# Mutating a nanobody against a Campylobacter tetratricopeptide repeat protein

The target is a tetratricopeptide repeat protein from Campylobacter, possibly a single domain of it: MRKILAVSLLCAARAMFGASADEIYAAAQATKAKGDLAGALGGFEKACEASHADACRRAGLAYDYGMGATQDYAKAAKFYEKSCELSDANGCSNLADVYGAGRGVERSEQKSFELFNKSCEMGSSGGCYGLAGLYESGKGAEKSNEQAAKFYKKSCELGLDLGCEKAK

The starting nanobody, numbered sequentially along its chain, is: QVQLQESGGGLVQAGGSLRLSCAASGSSFFPLNMGWYRQAPGKQREFVAISVEDETFYAGSVKGRFTISRDNAKNTVYLQMNSLEPEDTAVYYCNVDTIHGQYWGQGTQVTVSA

A model of the two together, with the target as the first chain:
């Protein structure tokens, strides 16, 4: 009785609202794997509308690099912002990149530093790598080779091979 | 200031192979994201392949024939182009995104004859 009712409610909810964000995301990933980047982007945008954080980040990447769509930095930045708001550590790192470069947003080294720091604290290896780069160059923070080495090492420990190369 | 130097272009017969190289210099920061674009005569520049952190992406027209790779010690990205077709004829450009901005190479010509 209770199991049948729970399954019926789940099926009805799915029929009423369509596929879940996770299902849409998985289908988009399968479409990408076939090389259909435009179709994959459509799926990532749809999953992002359903608050899938990594789908937002992947839609951002598509517009940032022109993968399956005409390159559009302003759209990329907005998708990265939404990904970061949804607590995706890598989305915050991507947003930090666009602020550092001024891609689709007004350039801000301070905002870039804050976002790389947030991303690194959330466990993004790319976030730690970017934070180390800012310390190494003195952008958004006072230059510190000691802090750069620390965060390159953390990036390595989080699995980024580039971080390991820089930490040597 | 990042500087990009492409090499490896040239003339090749259909079915042949070429390997493009792009070395990044002028910065102590190694780019996370490196890629290849191309522009055929009279067409807009289009995406070919990109390495984004640990993930690679290919345009559908080159998937299975082209392979992007990188050598982190040399700060160099490569494009191995196999089974080349006349439609692959273009100027190929290296692109990198860094915390200091986006940079483009000067381009290298690839010409595939029938």
């Amino acid at each position: 009785m209770r199991k049948i009712l729970a399954v019926s409610l789940l099926c009805a909810a799915r029929a009423m609202f369509g596929a879940s964000a996770d299902e849409i995301y998985a289908a988009a990933q399968a479409t990408k794997a076939k090389g259909d980047l435009a179709g994959a982007l459509g799926g990532f945008e749809k999953a992002c509308e359903a608050s899938h954080a990594d789908a937002c980040r992947r839609a951002g990447l598509a517009y940032d690099y022109g993968m399956g769509a005409t390159q559009d930095y302003a759209k990329a930045a907005k998708f990265y912002e939404k990904s970061c708001e949804l607590s995706d550590a890598n989305g915050c790192s991507n947003l930090a990149d666009v602020y550092g470069a001024g891609r689709g947003v007004e350039r801000s080294e301070q905002k870039s530093f804050e976002l790389f720091n947030k991303s690194c604290e959330m466990g993004s290896s790319g976030g730690c790598y970017g934070l180390a780069g800012l310390y190494e160059s003195g952008k958004g923070a006072e230059k510190s080779n000691e802090q750069a080495a620390k965060f390159y090492k953390k990036s390595c420990e989080l699995g980024l091979d580039l971080g390991c190369e820089k930490a040597k | 200031q990042v500087q990009l130097q492409e090499s490896g272009g040239g003339l090749v017969q259909a079915g042949g192979s070429l390997r493009l190289s792009c070395a990044a210099s002028g910065s102590s920061f190694f780019p996370l994201n490196m890629g290849w674009y191309r522009q055929a005569p009279g067409k807009q520049r289009e995406f070919v392949a990109i390495s984004v952190e640990d993930e690679t992406f290919y345009a559908g027209s080159v998937k299975g024939r082209f392979t992007i790779s990188r050598d982190n010690a040399k700060n160099t990205v490569y494009l191995q182009m196999n089974s080349l077709e006349p439609e692959d004829t273009a100027v190929y450009y290296c692109n990198v995104d860094t915390i200091h901005g986006q940079y483009w190479g000067q381009g290298t010509q690839v010409t595939v004859s029938a």

All structures here are predicted, and every outcome is computed from them rather than measured.

1. The first step mutates F to D at position 30, in CDR1. F30 rests against the target's L162 and K166, and its backbone hydrogen-bonds to the target's Y129. The mutant ranks worse, so the starting design remains the parent. D30 keeps the backbone bond but loses both packing contacts, probably because a short, charged side chain makes poor cover for a leucine.

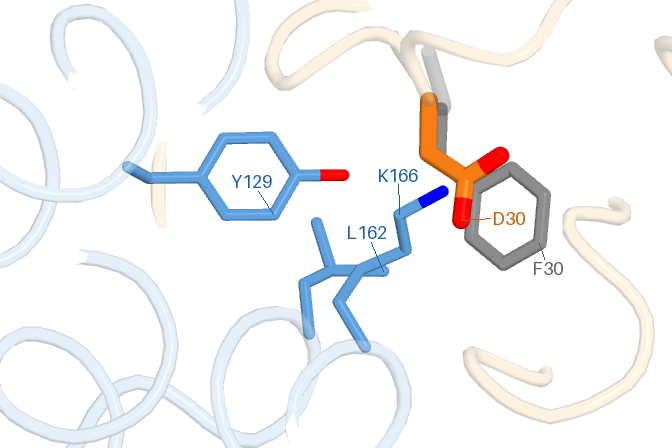
F to D at position 30 near the target's Y129, L162 and K166, with the old side chain gray, the new one orange and target residues blue. Only one of the repeated predictions is pictured each time, with dashes for its possible hydrogen bonds; a bond that most other predictions lack is treated as absent in the text.

2. In CDR2, D to L at position 54 replaces a residue that only grazes the target's L160. This is a predicted gain, and the mutant becomes the parent. L54 merely brushes the target's G159 and L160, so the contacts explain little. A nonpolar group may suit the edge of this loop better than a charge.

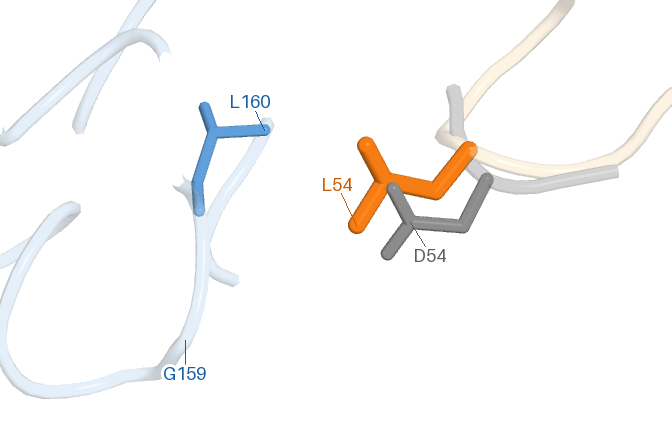
D to L at position 54, near the target's G159 and L160.

3. Two CDR2 mutations come together: E to S at position 53 and E to W at position 55. E53 forms a salt bridge with the target's R57 and a hydrogen bond with its N94, while E55 pairs with its K32 and R58. The double mutant ranks far worse and is dropped. It cannot be placed reliably on the target, so there are no new contacts to read. Removing two acids from a basic patch is a likely cause, though the bulky tryptophan could contribute.

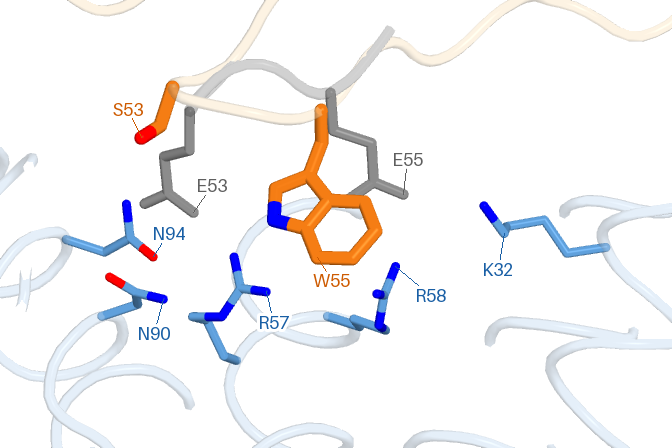
E to S at position 53 and E to W at position 55, with the target's K32, R57, R58 and N94.

4. Next comes Q to R at position 102, in CDR3, where the glutamine hydrogen-bonds to the target's Y73. The calculation favors the mutant, which becomes the parent. R102 keeps that bond, reaches the target's D64 with a salt bridge and a backbone hydrogen bond, and lies against its Y65 and R103. These additions apparently outweigh both the like charge of R103 and a lost contact between the binder's H100 and the target's K139.

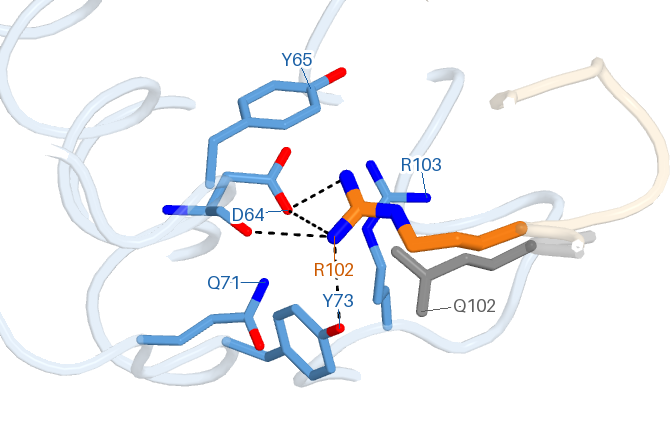
Q to R at position 102, among the target's D64, Y65, Y73 and R103.

5. Y to F at position 58 removes a hydroxyl from a CDR2 residue that skims the target's L37. The ranking is about the same, and the parent stays. F58 makes the same glancing contact, suggesting that the hydroxyl contributes little.

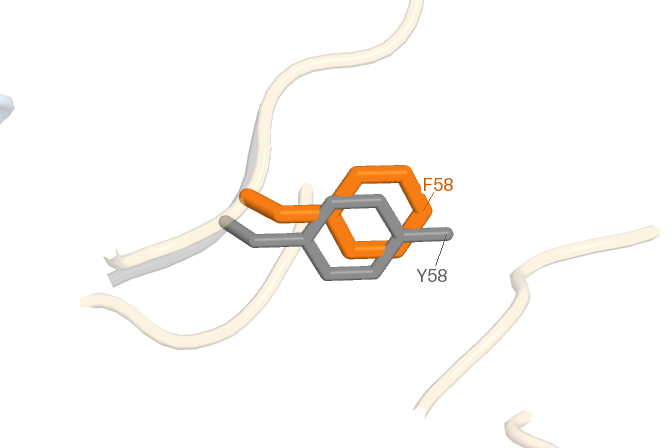
Y to F at position 58, with no target residue close enough to draw.

6. This step combines F to V at position 30 with L to F at position 32, both in CDR1. F30 meets the target's L162 and bonds through its backbone to Y129, while L32 lies on the target's Y129 and L160. The pair comes out roughly level with the parent and is not kept. V30 preserves both contacts, and F32 adds the target's G126 and L162. Valine may supply the nonpolar cover that aspartate could not, although the two mutations could also offset each other.

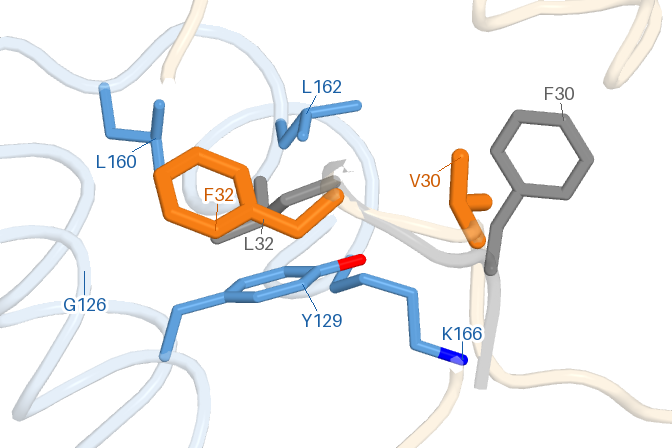
F to V at position 30 and L to F at position 32, with the target's G126, Y129, L160 and L162.

7. L to I at position 32 reshapes the side chain lying on the target's Y129 and L160. The calculation has no clear preference, so leucine stays. I32 keeps Y129 and trades L160 for L162, while the binder's H100 regains the target's K139. One leucine partner seems about as good as the other.

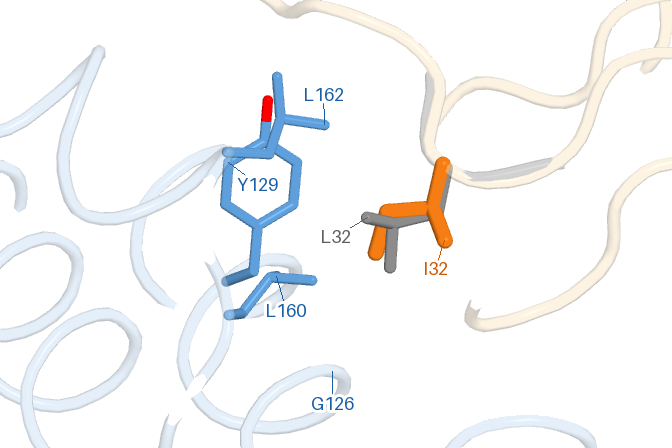
L to I at position 32, near the target's Y129, L160 and L162.

8. S to A at position 28 alters a CDR1 residue whose backbone hydrogen-bonds to the target's K166. The result is close to a tie, and the parent is retained. A28 makes the same bond, which needs no side-chain hydroxyl.

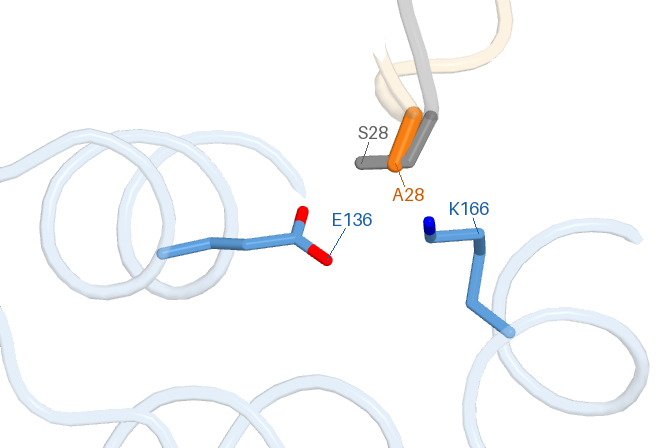
S to A at position 28, beside the target's E136 and K166.

9. Y to D at position 58 swaps the ring skimming the target's L37 for an acid. The ranking hardly moves, and tyrosine stays. D58 is just as marginal a contact, while the binder's framework K63 picks up the target's G35. Position 58 probably lies too far out for its chemistry to matter much.

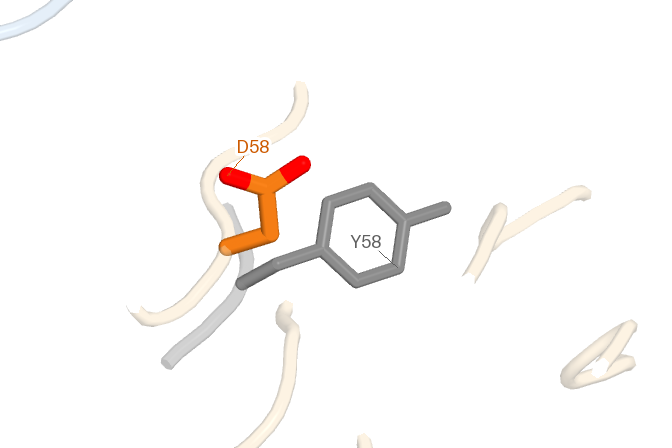
Y to D at position 58, with no target residue near enough to show.

10. R to Y at position 102 replaces the arginine that engages the target's D64, Y65, Y73 and R103. The mutant is inferior by the score and is discarded. Y102 leans on Y73 and R103 but makes none of arginine's polar bonds, and the binder's N33 loses its hydrogen bond to the target's Y65. The binder's D97 gains a salt bridge with R103 but also nears the target's own D97. Losing the charge pair with D64 likely accounts for much of the decline.

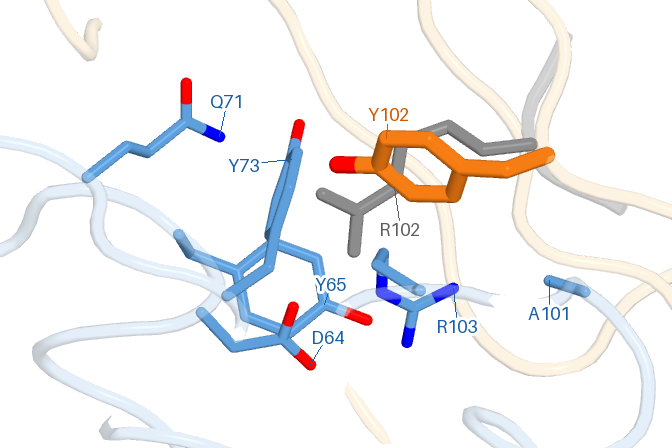
R to Y at position 102, among the target's D64, Y65, Y73 and R103.

11. L to W at position 32 puts a much larger residue where leucine meets the target's Y129 and L160. There is no clear predicted gain or loss, and the parent stands. W32 covers the target's G126 and Y129 but leaves L160. The site seems to have room for bulk without rewarding it.

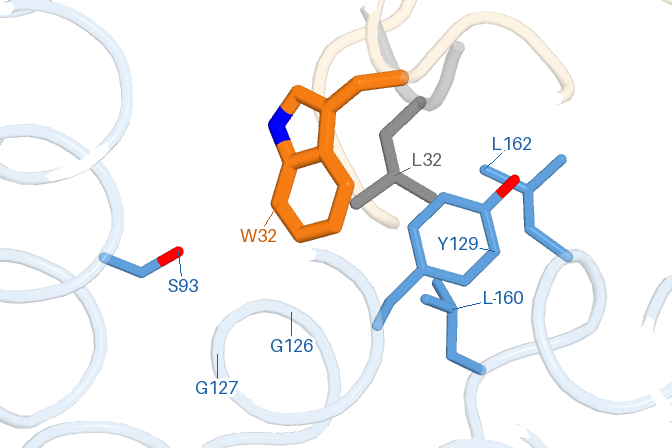
L to W at position 32, with the target's G126, Y129 and L160.

12. F to V at position 57 in CDR2 accompanies D to W at position 97 in CDR3. F57 rests on the target's M67, and the binder's D97 hydrogen-bonds to the target's Y65. The combination is disfavored by the calculation and set aside. V57 contacts the target's L37 and M67, and W97 lies against its Y65 and R103 without the hydrogen bond. The binder's R102 also loses its hold on D64 and Y65. Tryptophan may crowd out the arginine, but this step cannot separate the two mutations.

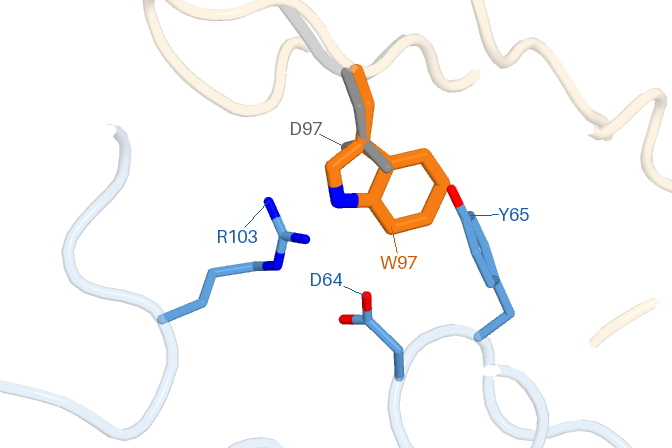
D to W at position 97, near the target's D64, Y65 and R103.

13. S to I at position 28 enlarges the residue whose backbone bonds to the target's K166. The mutant ranks alongside the parent, which is kept. I28 loses the bond and only brushes the target's E136 and K166, while the binder's N72 and H100 gain contacts with the target's E165 and K139, respectively. Either the lost bond matters little or these gains compensate.

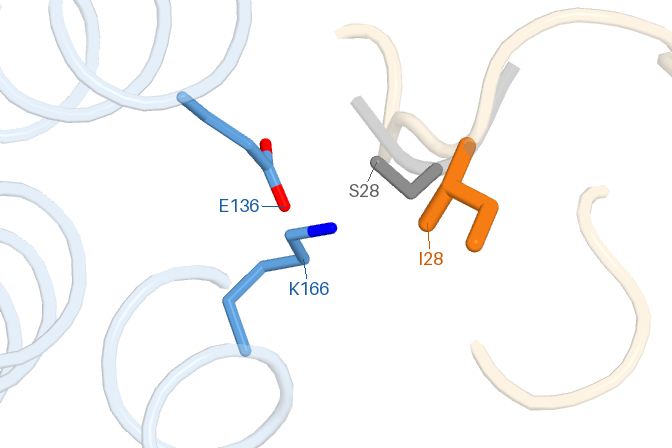
S to I at position 28, beside the target's E136 and K166.

14. L to M at position 32 brings a more flexible chain to the spot on the target's Y129 and L160. The outcome is essentially unchanged, so leucine remains. M32 settles on the target's G126 and L162 instead, suggesting that this patch offers several comparable nonpolar contacts.

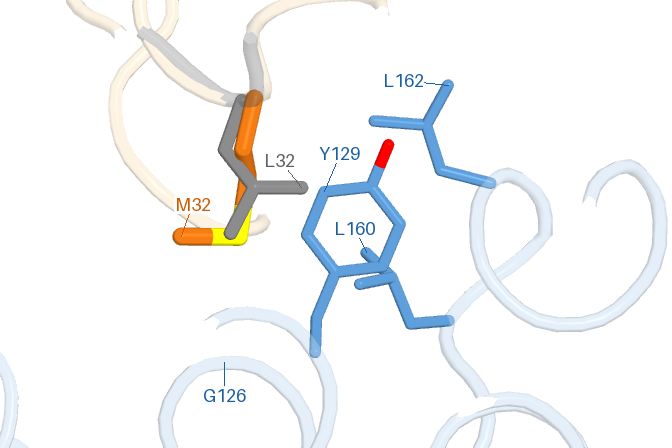
L to M at position 32, with the target's G126, Y129, L160 and L162.

15. In CDR2, V to L at position 52 joins F to D at position 57. V52 sits against the target's Y65, and F57 against its M67. The double mutant is superior by the score and becomes the parent. L52 contacts the target's L61 instead, while D57 keeps M67 and forms a salt bridge with the target's K32. Both the new charge pair and leucine's longer reach are plausible causes, and neither is tested alone.

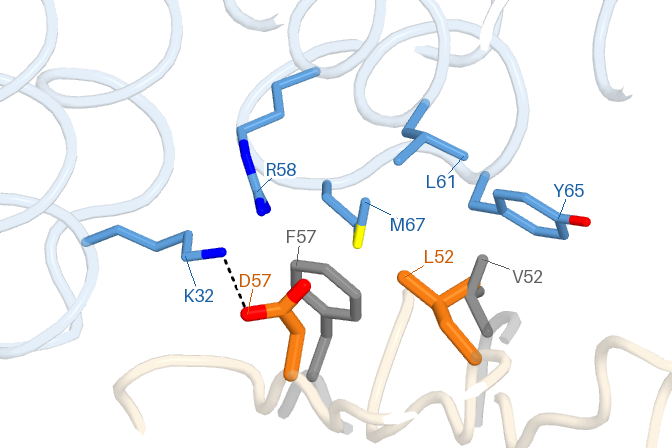
V to L at position 52 and F to D at position 57, with the target's K32, L61, Y65 and M67.

16. L to V at position 32 shortens a side chain that now rests only on the target's L160. The two designs rank about equally, and the parent holds. V32 contacts the target's Y129 and L162, and the binder's I99 picks up the target's F116. Once more, one set of nonpolar contacts appears to substitute for another.

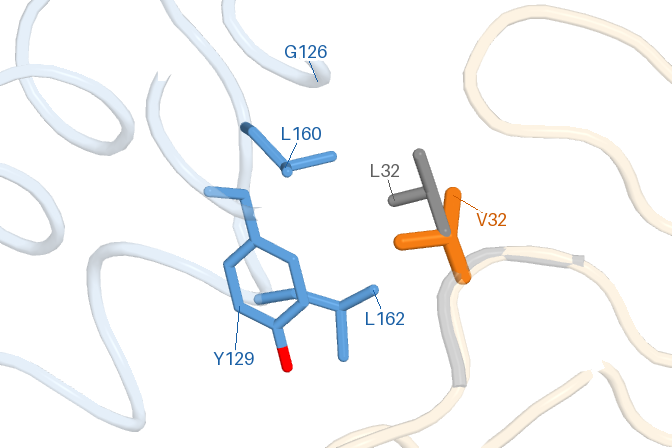
L to V at position 32, near the target's Y129, L160 and L162.

The best design overall comes from step 15 and ranks far better than the start. It carries V to L at position 52, D to L at position 54, F to D at position 57 and Q to R at position 102: QVQLQESGGGLVQAGGSLRLSCAASGSSFFPLNMGWYRQAPGKQREFVAISLELETDYAGSVKGRFTISRDNAKNTVYLQMNSLEPEDTAVYYCNVDTIHGRYWGQGTQVTVSA

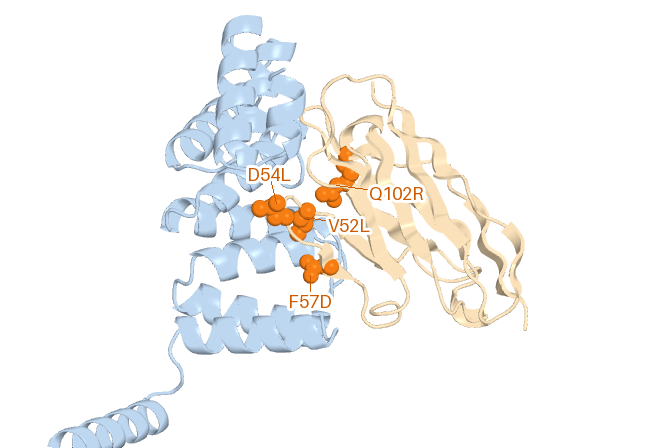
The final complex, with the target pale blue, the binder pale orange and the side chains that differ from the start as orange spheres.

The predictions favor a binder that matches this target's charges and covers its nonpolar patches. In CDR3, they favor arginine at position 102, paired with the target's D64, over glutamine or tyrosine. In CDR2, they favor acids at positions 55 and 57, facing the target's R58 and K32, along with glutamate at 53 and leucine at 52, though these four are tested only in pairs. Leucine is preferred to aspartate at 54.

In the final model, the target's Y65 hydrogen-bonds with the binder's N33, Y37 and D97. The binder's F29, F30, L32, F47 and I99, among others, provide nonpolar packing. Position 30 appears to need a nonpolar side chain against the target's L162, while position 32 accepts every hydrophobic residue tried, and positions 28 and 58 are also tolerant. The calculation argues against aspartate at 30, against replacing both glutamates at 53 and 55, and against mutations that break the pairing of the binder's R102 with the target's D64.